Changing a nanobody against a thioredoxin-like protein

The target was a thioredoxin-like protein from Bacillales, possibly one domain of a longer chain. Its site combined a helical surface, much of it nonpolar, with a neighboring polar loop. The binder was a nanobody of 113 residues. All structures and outcomes here are model predictions, and none comes from an experiment.

Target sequence: MEKLESVAQFARLLEENRRFFLLKHSLTCPISQAAFEEYESFANDYGEIDYYYLAVQEARPLSDHIAETFHVKHESPQAILFNQENVAWHASHWKITAETLAKAVESEI

Starting nanobody: DVQLQASGGGSVQAGGSLRLSCVASQNITGFYLLGWYRQVPGSQRERVALIHADVLLYAGSVEGRFTISRDNAKNSIYLQMNNLKPEDSAVYYCRAKDRNDYWGQGTQVTVSS

Here is the predicted structure of the unmutated complex.
């Protein structure tokens, strides 16, 4: 999994990768740590897609940019699937599980 | 429904300049991505220059020679093309994207040796 820190990194990623996950992670939240572990476990089991994350405390401009641009209410933890430069799926908090991530990858909007 | 009208193409000698314009039928401040792409017959459309929020991205083959810009008051996107080369010959398409993806009709650029 690769960490994103800036809008410029995200803009390049979006242009170069057709399909990827992004996790908005809170460094100080136990719920977010549990979601991070689910996400990491799924990434280890399903390598056909790329996985990214941001730490909200470290990348607030990027976190805000994503919410504003794609009209996805900011939450943390929050997993987002990007497909062809659009948000195809998102889930937050306890809804971030290996099962929901697997369903998102199988179901393309 | 958004319409994009591209113009400014033409024939120029290698080393010359052209300025492409793309006028949108509505306000362009609502699009997170504005850009120019190009295509030669038989090839896939390729990215030339984009504006993503405040970030500018260029294809390596045009960096330093082309400049993308916008004028929100005129609902317009521009591509200034300097030091043109024969390999820049293509149909150039403008693009504007939010949740939907809108394309202009294209404008032909032909650069002769």
């Amino acid at each position: 999994m690769e960490k994103l820190e800036s809008v410029a990194q995200f803009a390049r990623l979006l242009e170069e990768n057709r399909r990827f996950f992004l996790l908005k992670h809170s460094l100080t939240c136990p719920i977010s740590q549990a979601a991070f572990e689910e996400y990491e476990s799924f990434a280890n089991d399903y390598g056909e897609i790329d996985y990214y994350y941001l730490a909200v405390q470290e990348a607030r401009p990027l976190s805000d940019h994503i919410a504003e641009t794609f009209h996805v209410k900011h939450e943390s933890p929050q997993a987002i699937l990007f497909n062809q430069e659009n948000v195809a799926w998102h889930a937050s908090h306890w809804k971030i599980t290996a099962e929901t991530l697997a369903k998102a990858v199988e179901s393309e909007i | 429904d958004v319409q994009l009208q591209a113009s400014g193409g033409g024939s120029v000698q290698a080393g010359g300049s052209l300025r492409l314009s793309c006028v949108a039928s509505q306000n362009i401040t609502g699009f997170y991505l504005l850009g120019w792409y190009r295509q030669v017959p038989g090839s896939q459309r390729e990215r030339v220059a984009l504006i993503h929020a405040d970030v500018l991205l260029y294809a390596g083959s045009v960096e330093g020679r082309f400049t993308i810009s916008r004028d929100n008051a005129k609902n317009s996107i521009y591509l200034q093309m300097n030091n043109l080369k024969p390999e820049d010959s293509a149909v150039y398409y403008c693009r504007a994207k939010d949740r939907n993806d809108y394309w202009g009709q294209g404008t032909q650029v032909t650069v002769s040796s």

Residues are numbered sequentially along each chain, without an antibody numbering scheme. At the start, the nanobody's CDR2 and framework R47 met the target helix running through V7 to E15. Y32 in CDR1 lay against target L14, T69 and F70, while CDR3 reached target H71, E85 and N86. Changes below are all in the nanobody, and each variant was compared with its parent, the best design up to then.

The first variant, L50Y in CDR2, scored below the starting design. The leucine had rested against target E15. With the larger tyrosine, the model could not place the nanobody reliably, leaving the cause unclear.

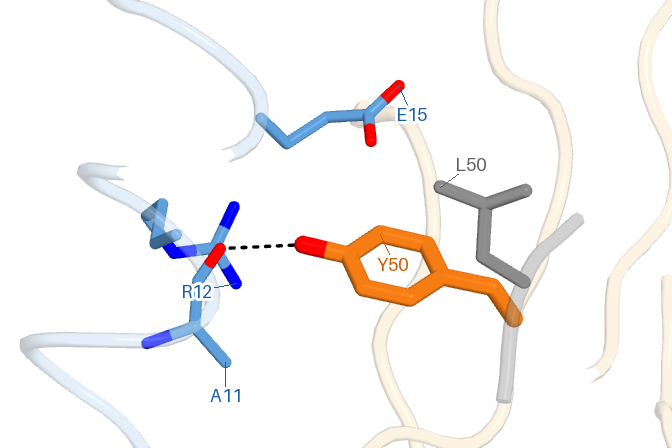
L50Y near target A11, R12 and E15, with the old side chain gray, the new one orange and target residues blue. Each close-up shows one of several predicted models, with close polar atoms joined by dashes; some don't hold up in repeat predictions, and the text doesn't count them.

R95K in CDR3 was predicted to be very harmful. The arginine had formed a salt bridge with target E85, and the variant had no dependable pose. Lysine keeps the charge, so arginine's reach or its forked, hydrogen-bonding tip probably mattered.

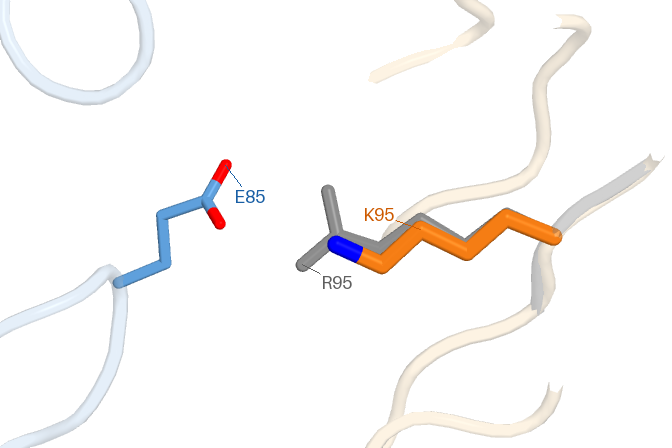
R95K beside target E85, laid onto the parent's pose.

The reverse swap nearby, K97R, scored far below the parent. The lysine had lain along target E85 and hydrogen-bonded to N86. The variant's placement was uncertain, but arginine's broader tip may have fitted poorly against this loop.

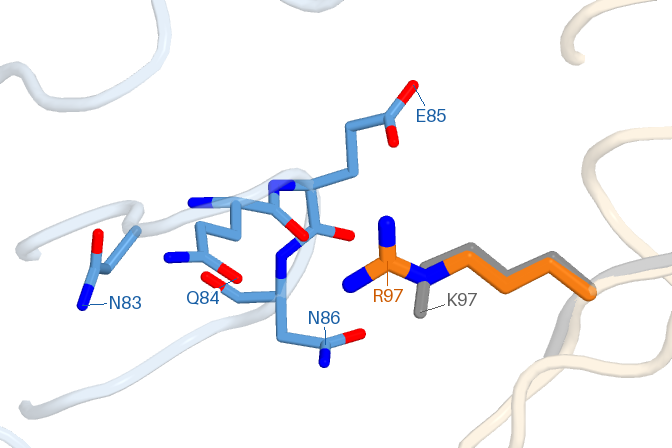
K97R near target Q84, E85 and N86, laid onto the parent's pose.

Y32L made the nanobody much less likely to bind, by the model. The tyrosine had both touched target L14, T69 and F70 and hydrogen-bonded to the backbone of E85. Leucine offers neither ring nor hydroxyl, and no clear pose emerged.

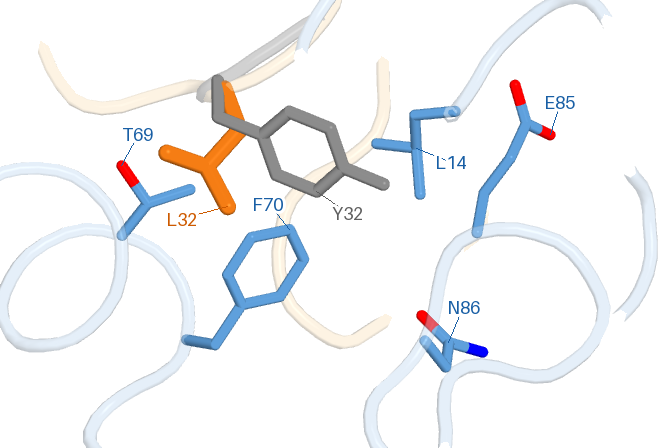
Y32L among target L14, T69, F70 and E85, laid onto the parent's pose.

R99G in CDR3 brought a large predicted loss. The arginine had leaned on target H71, and the glycine variant could not be positioned with confidence. Glycine removes the side chain and may also have made the loop too flexible.

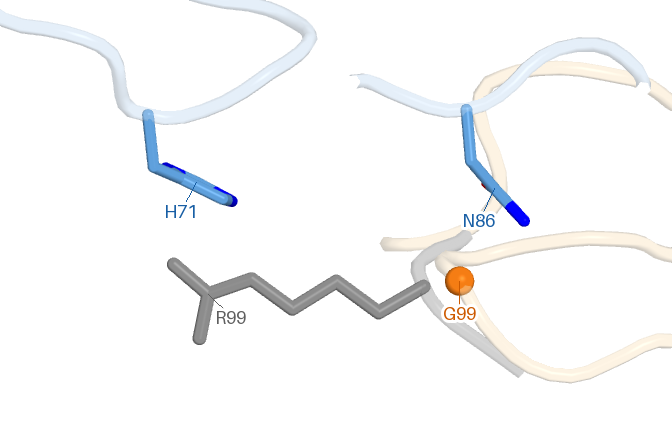
R99G with target H71 and N86.

At the same position, R99P was predicted to bind more tightly. The contact with target H71 gave way to a hydrogen bond from the nanobody's backbone to target N86. Elsewhere, Y32 gained a hydrogen bond to N86, L33 met target E85, and H52 settled against target H65. Proline restricts the backbone and may have steadied a useful loop shape, suggesting that glycine's problem was flexibility more than the missing side chain. This variant became the parent.

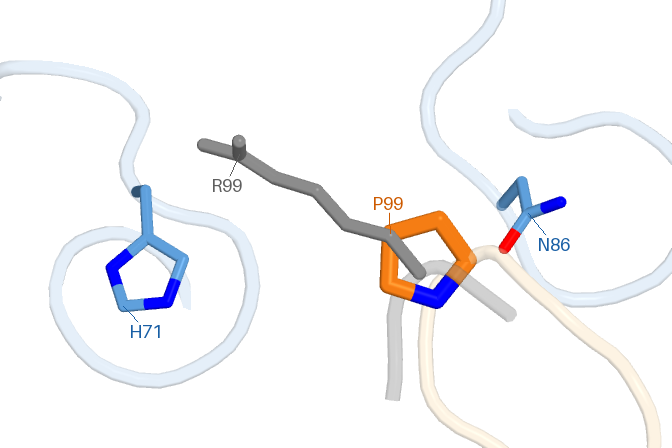
R99P with target H71 and N86.

L33I in CDR1 scored above that parent and was carried forward. Both side chains touched target E85, so the contacts did not explain the gain. Isoleucine branches closer to the backbone and may have fitted the space better.

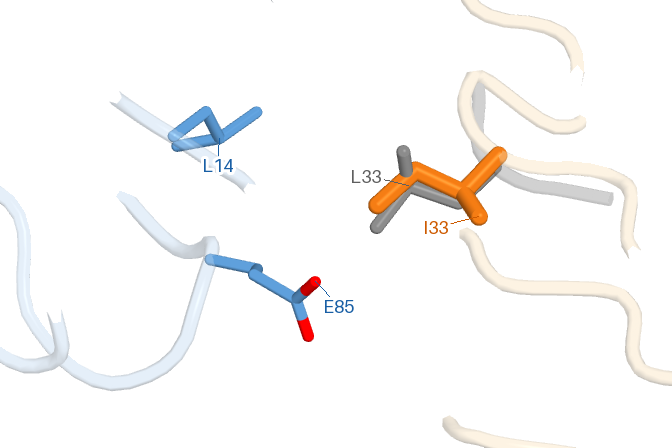
L33I near target L14 and E85.

K97M was predicted to be harmless, though no improvement. Methionine still lay along target E85 but lost lysine's hydrogen bond to N86, and P99 now touched N86 without its backbone hydrogen bond. A slender, flexible chain seemed to matter more at 97 than charge, consistent with the arginine result. The parent kept its lysine.

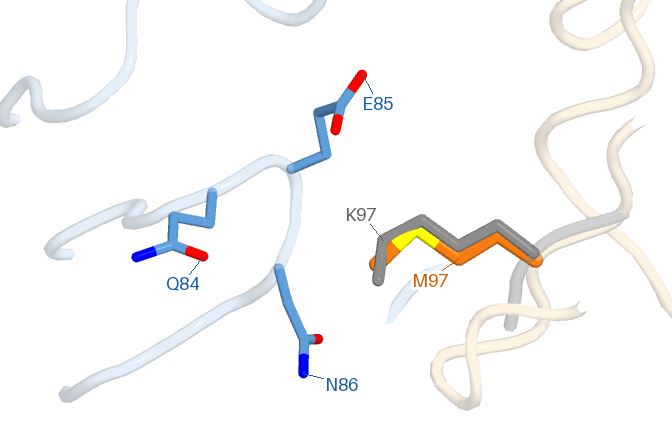
K97M beside target Q84, E85 and N86.

V55L and L57E, made together in CDR2, scored far below the parent. V55 had covered target V7, A8 and A11, and L57 had lain against A11, R12 and E15. Leucine may have crowded the helix, or glutamate may have been repelled by E15. With no reliable pose, neither could be singled out.

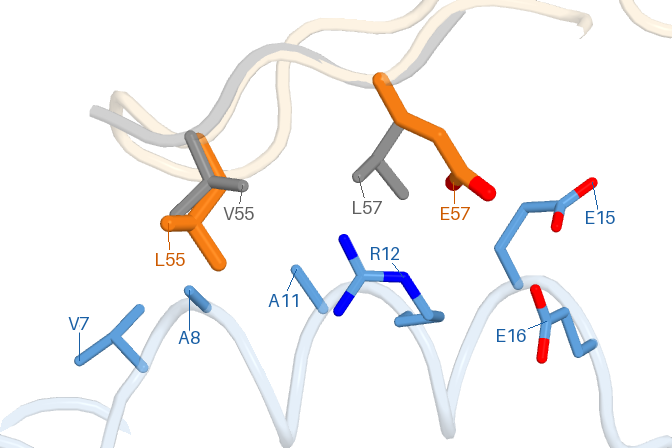
V55L and L57E along target V7, A8, A11, R12 and E15, laid onto the parent's pose.

Pairing Y32K with I33V gave a large predicted loss and an uncertain placement. Lysine put a charge where the ring had met target T69 and F70, while valine shortened the side chain touching E85. Either could have contributed.

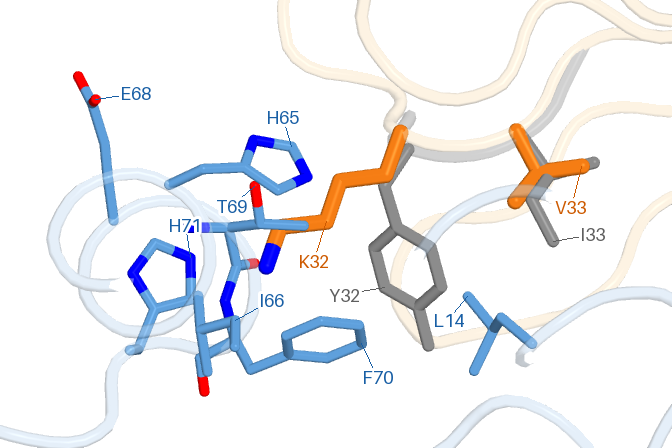
Y32K and I33V near target L14, T69 and F70, laid onto the parent's pose.

The variant with Y32Q and L50E was much less likely to bind, by the model, which found no settled pose. Glutamine can hydrogen-bond but lacks the ring that lay on target T69 and F70. Glutamate at 50 would also have brought a negative charge next to target E15.

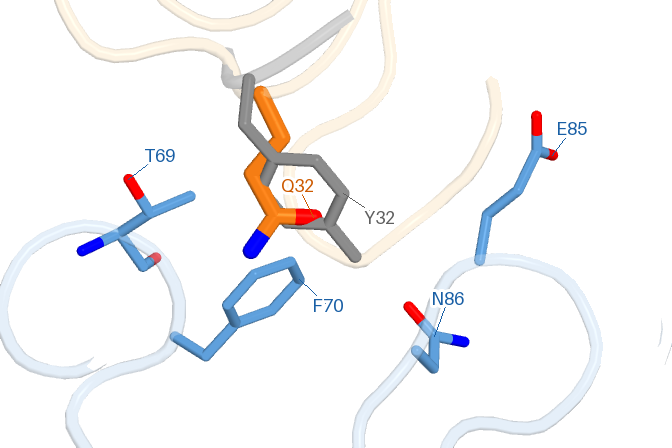
Y32Q, from the pair with L50E, near target T69, F70, E85 and N86, laid onto the parent's pose.

I33K with L57Y was predicted to be strongly harmful. Lysine might seem a natural partner for target E85, but it replaced a compact nonpolar side chain, while tyrosine added bulk against target A11, R12 and E15. The pose was too uncertain to separate their effects.

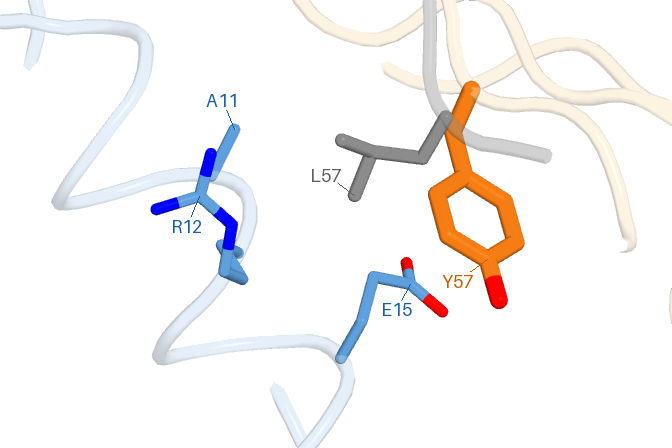
L57Y, from the pair with I33K, near target A11, R12 and E15.

V55S and R95I together also scored far below the parent, with no trustworthy placement. Serine offered less nonpolar surface to target V7, A8 and A11, and isoleucine could not form the salt bridge to E85. Each was a plausible cause.

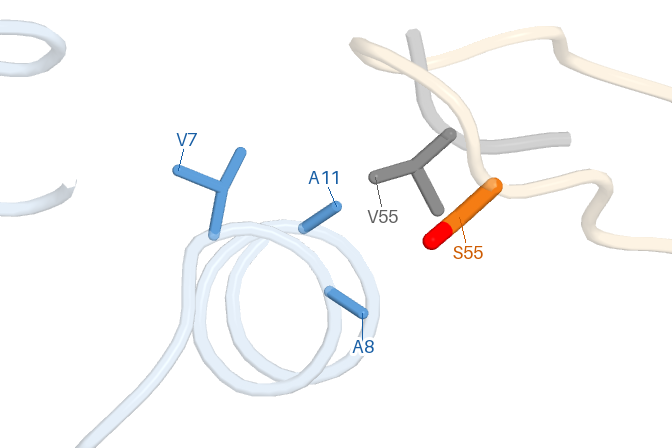
V55S, from the pair with R95I, near target V7, A8 and A11.

Y32H with L57G was predicted to bind much more weakly. Histidine's shorter ring probably could not reach from target T69 and F70 to E85 and N86, and glycine left nothing to cover the helix around R12. No firm pose was available to check either idea.

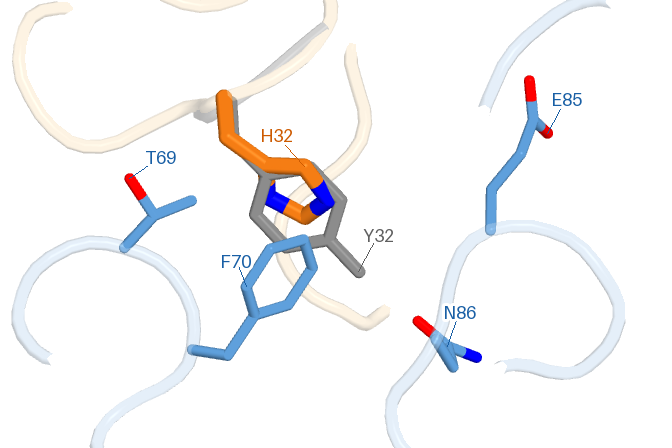
Y32H, from the pair with L57G, near target T69, F70, E85 and N86, laid onto the parent's pose.

G30R in CDR1, combined with L50Y, gave a predicted gain and became the new parent. Position 30 made no lasting target contact before or after. Y50 kept leucine's contact with target E15 and also reached E85, hydrogen-bonding to it. H52 gained contacts with target F10 and L14, while L57 lost A11. The tyrosine offered the visible explanation, yet alone it had scored below the starting design. Its value may have depended on R30, or on the P99 and I33 acquired since, so neither change could take sole credit.

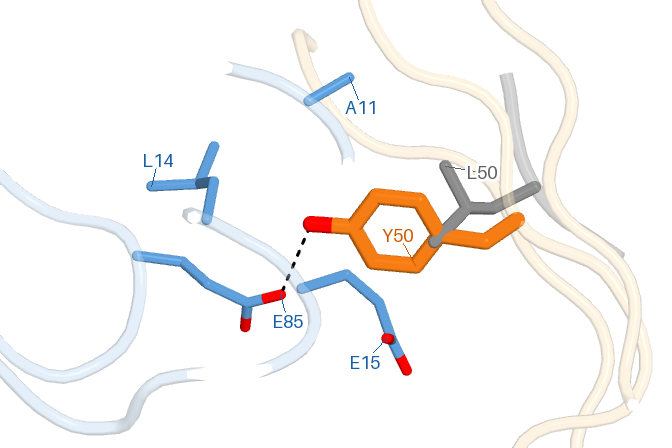
L50Y, from the pair with G30R, among target A11, L14, E15 and E85.

P99R, restoring the original residue, scored about level with the parent. Arginine now made the same backbone hydrogen bond to target N86 as proline. Perhaps the other changes held the loop well enough that proline was no longer needed. The parent kept P99.

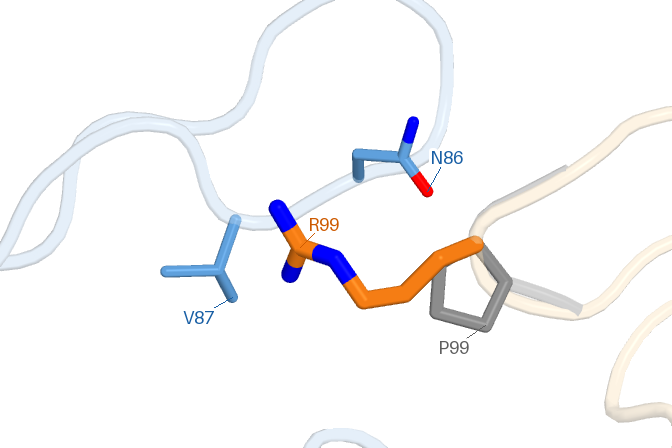
P99R beside target N86 and V87.

Y32F produced a large predicted loss. The ring still lay against target T69 and F70, but the hydrogen bonds to N86 and the backbone of E85 vanished. H52 lost target F10 and L14, L57 traded target E15 for A11, and the nanobody's D101 came close to the like-charged E85. Since only a hydroxyl was removed, that group appeared to anchor the wider arrangement.

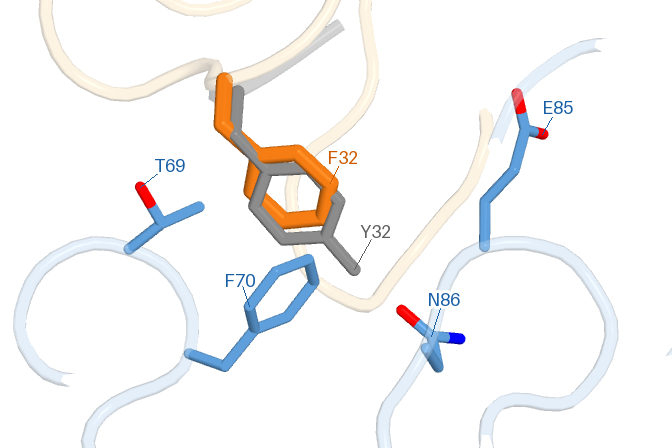
Y32F among target T69, F70, E85 and N86.

With I33Y, the nanobody was much less likely to bind, by the model. Isoleucine had sat against target E85, and the tyrosine variant had no convincing pose. The ring was probably too large for a position that accepted leucine and isoleucine.

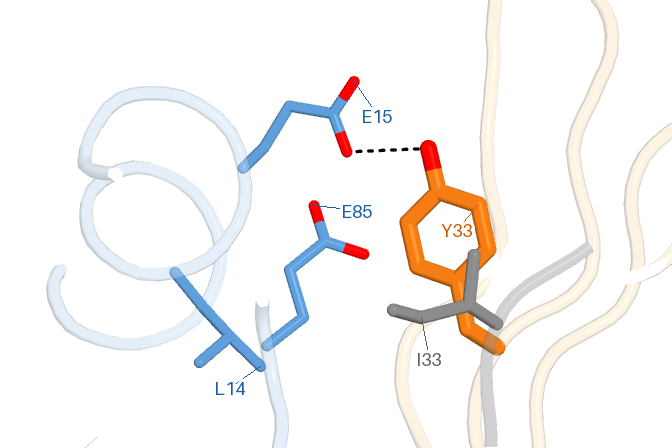
I33Y near target L14, E15 and E85.

The best design overall carried G30R, L33I, L50Y and R99P. It scored far above the start, and the model was confident in its interface.

Final nanobody: DVQLQASGGGSVQAGGSLRLSCVASQNITRFYILGWYRQVPGSQRERVAYIHADVLLYAGSVEGRFTISRDNAKNSIYLQMNNLKPEDSAVYYCRAKDPNDYWGQGTQVTVSS

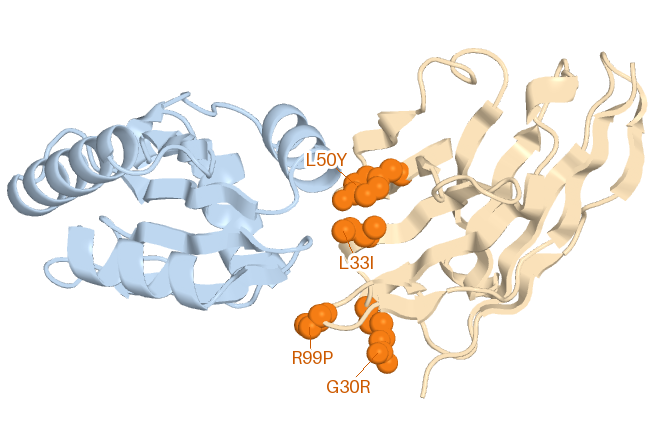
The final complex, with the target pale blue, the nanobody pale orange and the side chains that differ from the start as orange spheres.

The predictions favored a binder that surrounded target E85 and N86 while covering the adjacent helices. The clearest needs were tyrosine at nanobody position 32, with its ring on target T69 and F70 and its hydroxyl toward the loop, and arginine at 95 for the salt bridge to E85. Position 33 favored a compact nonpolar side chain, with isoleucine best of those tried, and 97 a slender lysine or methionine. Position 99 bonded through its backbone, so proline served, as did arginine in the final setting.

Along the helices, the favored design kept R47 paired with target E15, H52 hydrogen-bonded to target H65, and nonpolar V55 and L57 over the stretch from V7 to E15. R47 and H52 were never varied, and 55 and 57 changed only in pairs, so their requirements are less certain. Tyrosine at 50 linked target E15 and E85, but was favored only alongside the other changes. The predictions argued against removing the hydroxyl at 32, swapping lysine and arginine at 95 or 97, a large ring at 33 and glycine at 99, and more tentatively against acidic side chains facing target E15.